# Editing a nanobody against the ribosomal processing cysteine protease Prp

The target was the ribosomal processing cysteine protease Prp from Bacillota.

Target sequence: MTKVRFYQNDQGEILGFQTVGHAGYAQSGEDIVCAGISALVTNALNSIERFTKDDLEIQCDEAKGIIRMKMKGKRSKEAQLLLQSLRLGLESIEEEHGRYIKVSFKEV

Starting nanobody, numbered sequentially along the chain: EVQLVESGGGLVQTGDSLRLSCAASGSNIFIGLNAWFRQAPGKQRELVARVDFIGGKFYADFAKVRFTISRDTAKQTVYLQMSSLRPEDTAVYYCAVARGHTDYWGQGTQVTVSS

Folding the sequences together gives this model.
Amino acid sequence: MTKVRFYQNDQGEILGFQTVGHAGYAQSGEDIVCAGISALVTNALNSIERFTKDDLEIQCDEAKGIIRMKMKGKRSKEAQLLLQSLRLGLESIEEEHGRYIKVSFKEV
Amino acid sequence: EVQLVESGGGLVQTGDSLRLSCAASGSNIFIGLNAWFRQAPGKQRELVARVDFIGGKFYADFAKVRFTISRDTAKQTVYLQMSSLRPEDTAVYYCAVARGHTDYWGQGTQVTVSS
Repeated sequence: MTKVRFYQNDQGEILGFQTVGHAGYAQSGEDIVCAGISALVTNALNSIERFTKDDLEIQCDEAKGIIRMKMKGKRSKEAQLLLQSLRLGLESIEEEHGRYIKVSFKEV
Repeated sequence: EVQLVESGGGLVQTGDSLRLSCAASGSNIFIGLNAWFRQAPGKQRELVARVDFIGGKFYADFAKVRFTISRDTAKQTVYLQMSSLRPEDTAVYYCAVARGHTDYWGQGTQVTVSS
């Protein structure tokens, strides 16, 4: 199961997200869902890097299967739109494949 | 622009271990697919291992037991840990990053496994 937690401020801006999941050899069905999650996430992050001046910080704990993305400094409207689009896509996957993905939010 | 430099290759004996490193400069290499390929003389380049952004890993059949792909974001480095090396593992090993519709390749590092 992949768990995705978005972090928001009190104004509803997405500050970043964390993914936690078993990144081992795939079980049937879980491979496809994990590939979809990875595709949506990387498209969103590549789009932010290519189409905005916003900075991203990415940290990986390979042993624990934890990936963190944090917005550094200014948070543009364009980056927020791309992160909201990512959220929509992940929630859509969760709706069909909720045994393989959970999406949550935390105000910080 | 991403630049990739492999290191850690060399001449070793059957049964030895090696860790290959792929150091990146430029943007975050982990936003995408990170992979190791190898090419022996007179053969086609073949996938060894890959890891996606969320840590999903795939290994070629010859690598599943003996090799491990991993990443270190602080060093912007992708690793290939190779154990129980055999003469048939002799090849040039390349790291690659696929992101944003662009593939980046290193120049390769030679691994030679003697009897």

All structures and effects on binding were predicted by computation, and none was measured.

## K to R at position 57 and G to T at position 100

The first variant changed K to R at position 57 in CDR2 and G to T at position 100 in CDR3, and it outperformed the starting design in silico. K57 had only grazed the target's Y25 and E62, whereas R57 formed a salt bridge with E62, a loop residue. T100 gave a formerly marginal position a hydrogen bond to N46 on a target helix. Elsewhere, the binder's S27 gained a hydrogen bond to E49, I54 met T19, and H101 settled against R50. Either edit could have supplied the benefit, and both were carried forward.

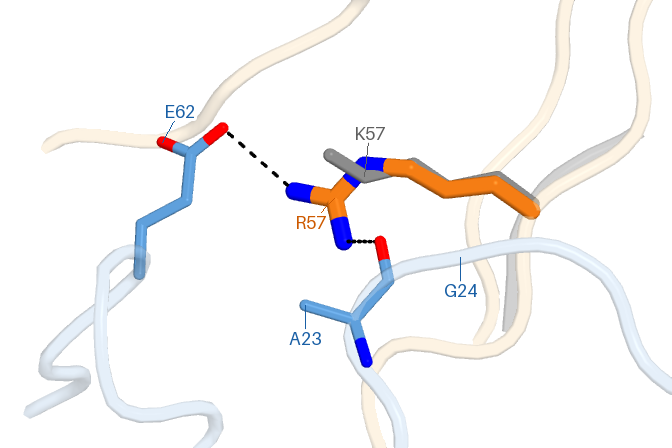
K to R at position 57, with the old side chain in gray, the new one in orange and the target's A23, G24 and E62 in blue. Dashes in these pictures mark polar contacts in a single prediction; some don't hold up in repeat predictions, and the text doesn't count them.

## G to S at position 56

Changing G to S at position 56 in CDR2 left predicted binding about level with the best design so far. Glycine had brushed the target's G24, and serine added only glancing contact with A26 and C34. The hydroxyl apparently found no useful partner, and G56 was kept.

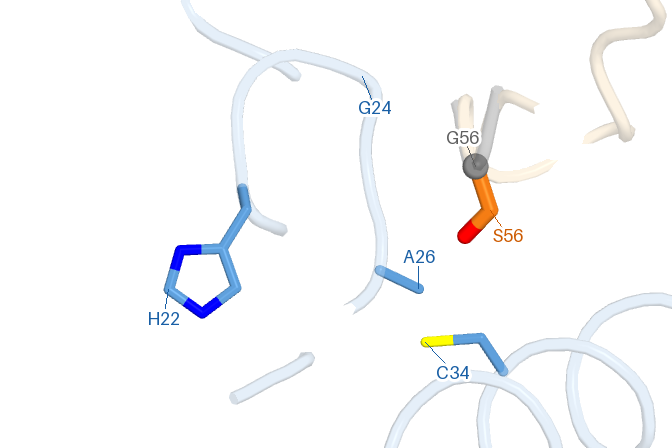
G to S at position 56, beside the target's H22, G24, A26 and C34.

## D to S at position 52

An edit of D to S at position 52, also in CDR2, was disfavored by the calculation. Aspartate had rested against the target's helical S38, and serine formed a hydrogen bond with the same residue. The new bond may not have made up for the lost bulk or charge, so D52 stayed.

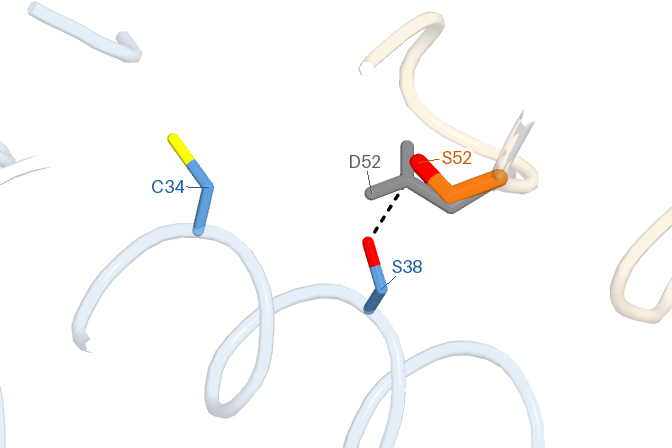
D to S at position 52, near the target's C34 and S38.

## F to I at position 53

Replacing F with I at position 53 in CDR2 was predicted to improve binding. Phenylalanine had contacted the target's F17, V41, L45, I58 and I67, with a backbone hydrogen bond to S38, while isoleucine retained only the packing against V41. These contacts did not explain the gain, although a smaller hydrophobic side chain might sit more easily between the target's helix and strands. The variant became the best design so far.

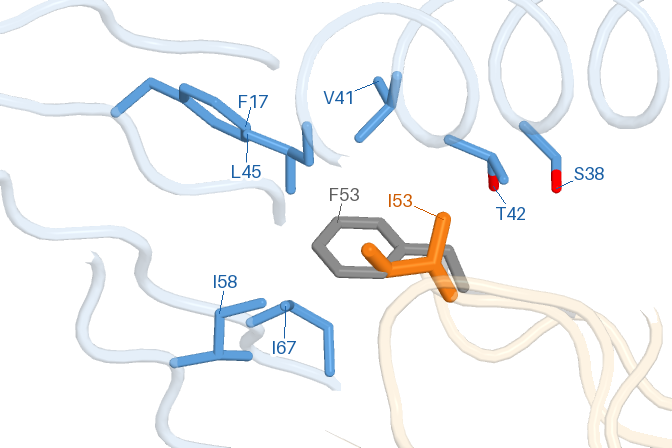
F to I at position 53, among the target's F17, S38, V41, T42, L45, I58 and I67.

## G to L at position 55

The variant with G to L at position 55 in CDR2 scored below the best design so far. Glycine had lain just within reach of the target's H22, whereas leucine packed against C34 and A35. The binder's I53 gained contact with I67 and D52 traded packing on S38 for a hydrogen bond, but H101 lost its hydrogen bond to R50. Accommodating leucine may have shifted the binder unfavorably, and G55 was retained.

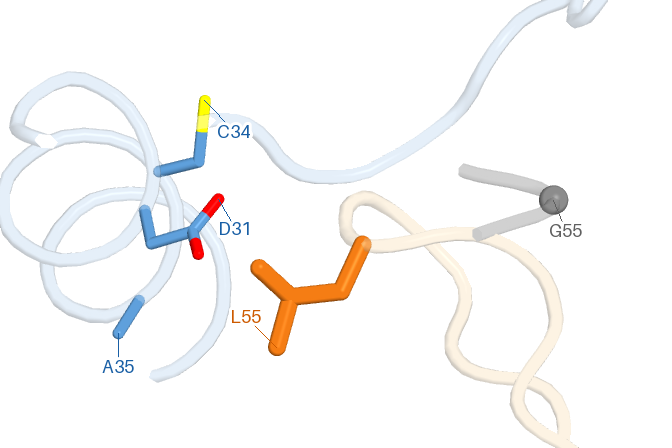
G to L at position 55, with the old binder laid onto the new pose, near the target's D31, C34 and A35.

## I to K at position 54

Changing I to K at position 54 in CDR2 was expected to reduce affinity sharply. Isoleucine had nestled against the target's T19, C34 and I37. Lysine kept the latter two and reached S38 and I67, but formed no salt bridge. An unpaired charge in these largely nonpolar surroundings was the likely cost, and the edit was dropped.

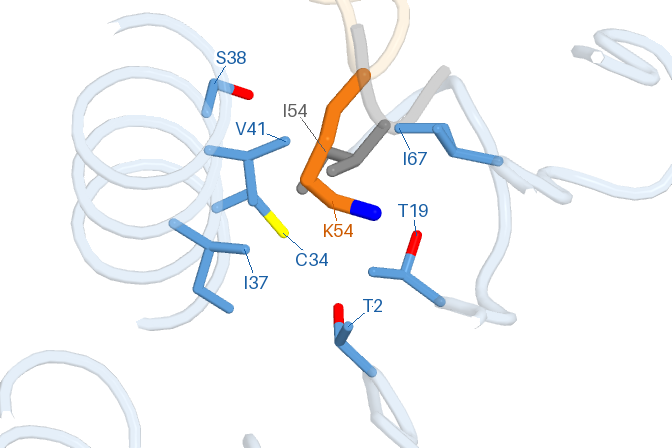
I to K at position 54, surrounded by the target's T19, C34, I37, S38, V41 and I67.

## I to F at position 53 and R to I at position 57

Combining I to F at position 53 with R to I at position 57 gave a variant that underperformed badly in silico. F53 extended beyond the target's V41 to L45 and I58 and I67, and recovered its backbone hydrogen bond to S38. I57 could not replace arginine's salt bridge with E62 and made no stable contact. Phenylalanine had already been the less favored residue at 53, so the decline could not be assigned to the lost bridge alone. Neither edit was kept.

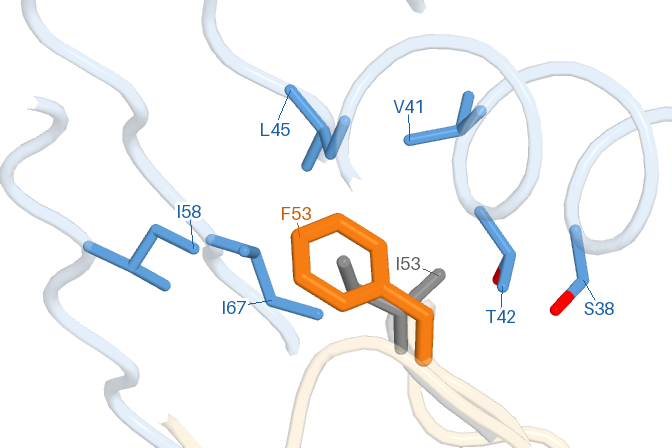
I to F at position 53, facing the target's S38, V41, T42, L45, I58 and I67.

## D to I at position 52

The calculation strongly disfavored D to I at position 52. Isoleucine lay against the target's S38 as aspartate had, yet the binder's H101 lost both its packing and its hydrogen bond with R50. Together with the serine variant, this suggested that aspartate's charge or shape helped position the binder, and it was again retained.

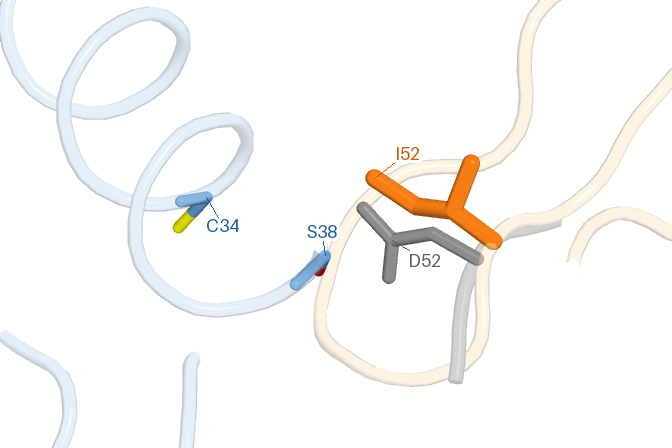
D to I at position 52, next to the target's C34 and S38.

## G to R at position 32

An edit of G to R at position 32 in CDR1 was predicted to impair binding severely. Glycine had made faint contact with the target's helical T42, and with arginine the binding pose could not be placed reliably. There may have been too little room for a long, charged side chain, so G32 remained.

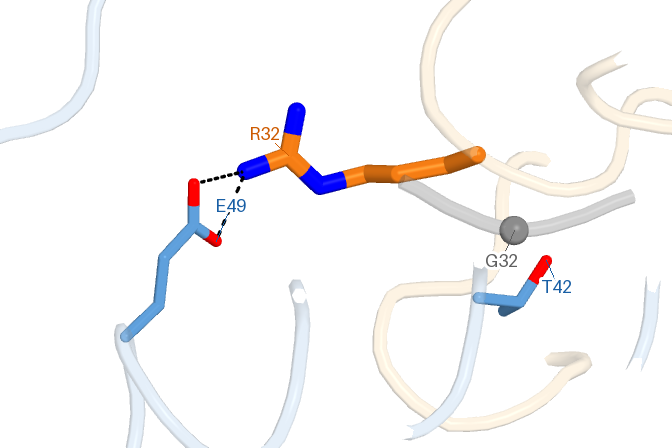
G to R at position 32, near the target's T42 and E49.

## I to Y at position 31 and T to F at position 100

With I to Y at position 31 in CDR1 and T to F at position 100, the design scored below the best so far. I31 had packed against the target's L45, N46 and I58, whereas Y31 lay against E49, L56 and I58 and made a backbone hydrogen bond to N46. F100 lacked threonine's hydrogen bond to N46 and only skimmed N43. The binder's I53 gained L45, but I54 lost C34 and H101 lost its hydrogen bond to R50. The two aromatic rings may have unsettled the fit, and the pair was discarded.

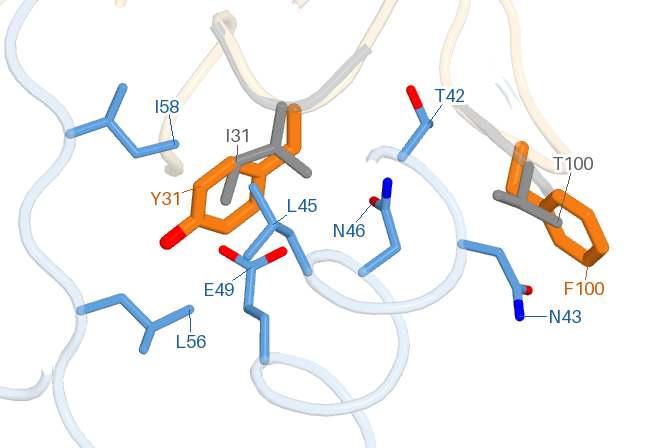
I to Y at position 31 and T to F at position 100, along the target's T42, N43, L45, N46, E49, L56 and I58.

## I to F at positions 53 and 54

Changing I to F at both positions 53 and 54 was expected to reduce affinity greatly. F53 spread from the target's V41 to T42, L45, I58 and I67, while F54 kept T19 and I37, gave up C34 and added S38, V41 and I67. Meanwhile, the binder's D52 lost its packing against S38, and the framework residues R71 and T73 lost theirs against E62 and Q59. Two adjacent rings plausibly propped the surfaces apart, and both isoleucines were kept.

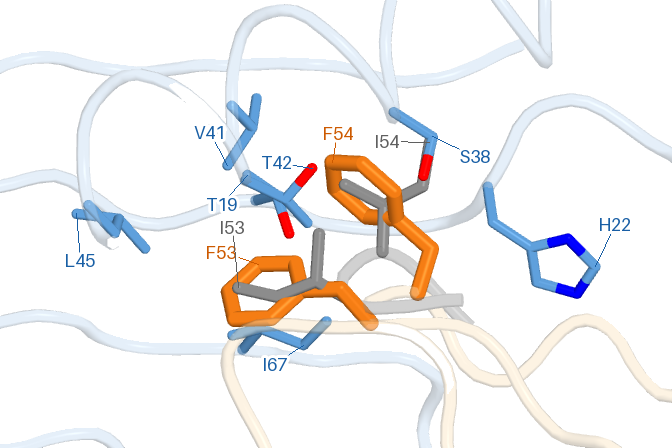
I to F at positions 53 and 54, against the target's T19, H22, S38, V41, T42, L45 and I67.

## I to Y at position 31

On its own, I to Y at position 31 underperformed the best design so far in silico. Tyrosine kept the target's L45 and I58, added E49 and L56, and exchanged packing against N46 for a backbone hydrogen bond. As in the paired variant, the binder's I53 gained L45 and I54 lost C34, and here T100 also lost its hydrogen bond to N46. The larger ring thus seemed to disturb other contacts even without F100, and I31 stayed.

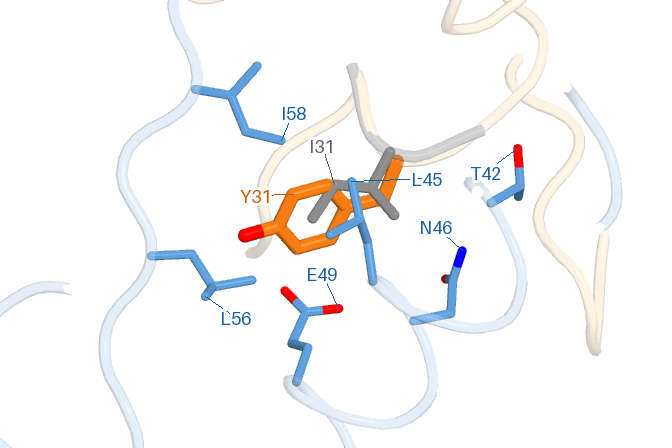
I to Y at position 31, beside the target's T42, L45, N46, E49, L56 and I58.

## N to Q at position 28

The calculation barely distinguished N to Q at position 28 in CDR1 from the best design so far. Asparagine had lightly touched the target's E49 and I58, and the longer glutamine also grazed L56 and E57. The binder's T100 gained packing against N46, without evident benefit. Position 28 appeared peripheral, and N28 was retained.

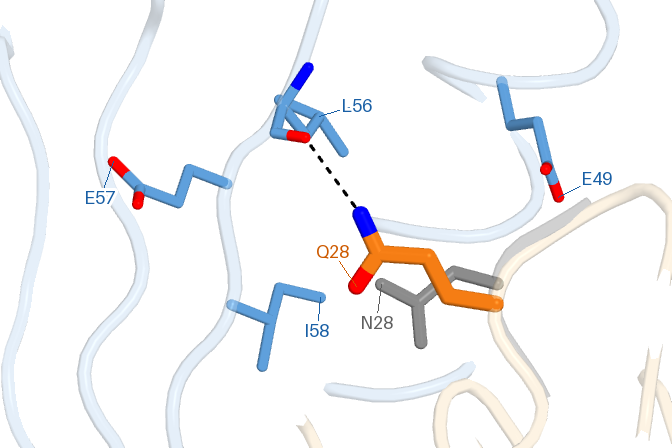
N to Q at position 28, near the target's E49, L56, E57 and I58.

## G to K at position 32

The variant carrying G to K at position 32 scored far below the best design so far. Glycine's slight contact with the target's T42 gave way, as with arginine, to an uncertain pose. Size, positive charge or the loss of glycine's backbone flexibility could each account for both results. The edit was not kept.

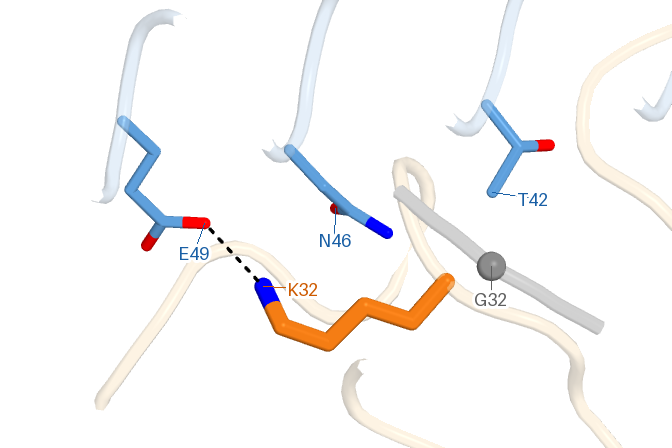
G to K at position 32, near the target's T42, N46 and E49.

## H to D at position 101

Changing H to D at position 101 in CDR3 was expected to enhance affinity. Histidine had leaned on the target's R50 and hydrogen-bonded to it, whereas aspartate formed a salt bridge with R50 and a hydrogen bond to N46. The binder's T100 lost its own bond to N46, while F30 gained contact with I58 and R71 with C60. Pairing a carboxylate with the arginine probably drove the gain, and D101 was carried forward.

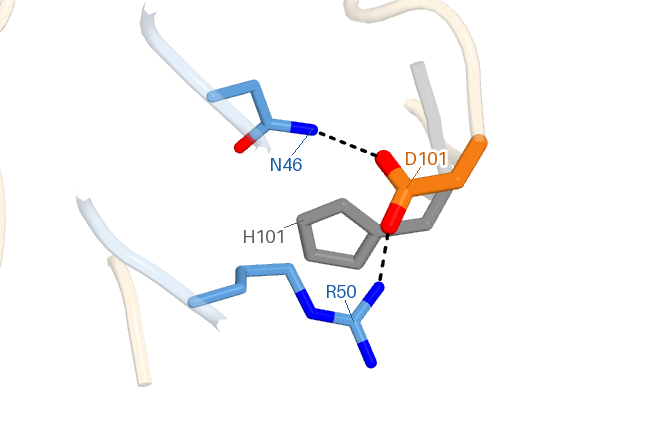
H to D at position 101, facing the target's N46 and R50.

## D to W at position 101

An edit of D to W at position 101 was predicted to impair binding. Tryptophan covered the target's N46, S47, R50 and F51, but gave up aspartate's salt bridge and hydrogen bond. The binder's T100 regained its bond to N46 and T73 packed against C60, while N28 and F30 lost I58, and N28 lost a backbone hydrogen bond to E49. Broader packing seemed a poor substitute for charge pairing, and D101 stayed.

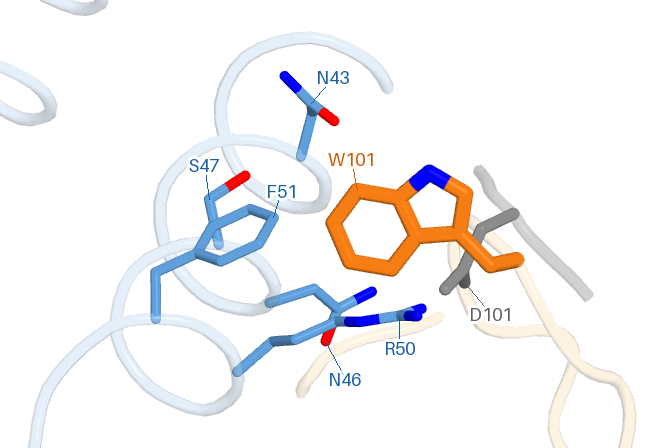
D to W at position 101, against the target's N43, N46, S47, R50 and F51.

## The final design

The best design overall carried F to I at position 53, K to R at position 57, G to T at position 100 and H to D at position 101. It far outperformed the starting nanobody in silico, and its interface was predicted with confidence.

Final sequence: EVQLVESGGGLVQTGDSLRLSCAASGSNIFIGLNAWFRQAPGKQRELVARVDIIGGRFYADFAKVRFTISRDTAKQTVYLQMSSLRPEDTAVYYCAVARTDTDYWGQGTQVTVSS

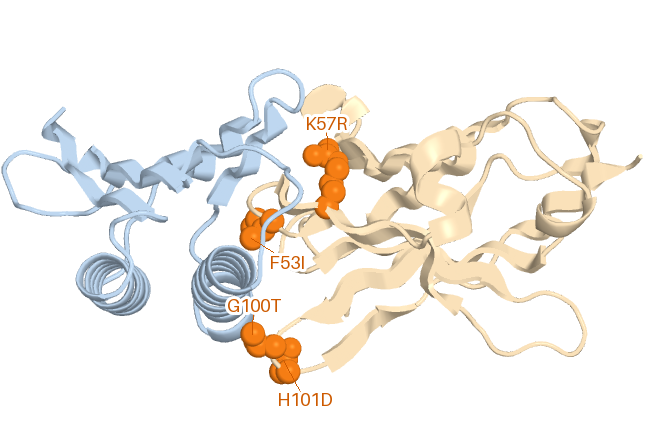
The whole final complex, with the target in pale blue, the binder in pale orange and the side chains that differ from the start as orange spheres.

## What the predictions favored against Prp

The predictions favored moderately sized aliphatic side chains on the target's hydrophobic surface, with the binder's I31 against L45 and I58, I53 against V41, and I54 against T19, C34 and I37. Around these lay complementary charges, with the binder's D101 paired to R50, R99 to E49, and R57 and R71 to E62. T100 added a hydrogen bond, to the target's N43 in the final model, and framework T73 bonded to the backbone of C60. R71, T73 and R99 were never edited, and R57 and T100 were never tested singly, so their individual worth remained uncertain.

The calculation also preferred aspartate at binder position 52 and glycine at 32 and 55, and was indifferent to the conservative edits at 28 and 56. The choices to avoid were aromatic rings at 31 and 53, tryptophan in place of D101, lysine at 54 and long basic side chains at 32. Bulkier residues often touched more of Prp, but the predictions favored a compact fit with matched charges.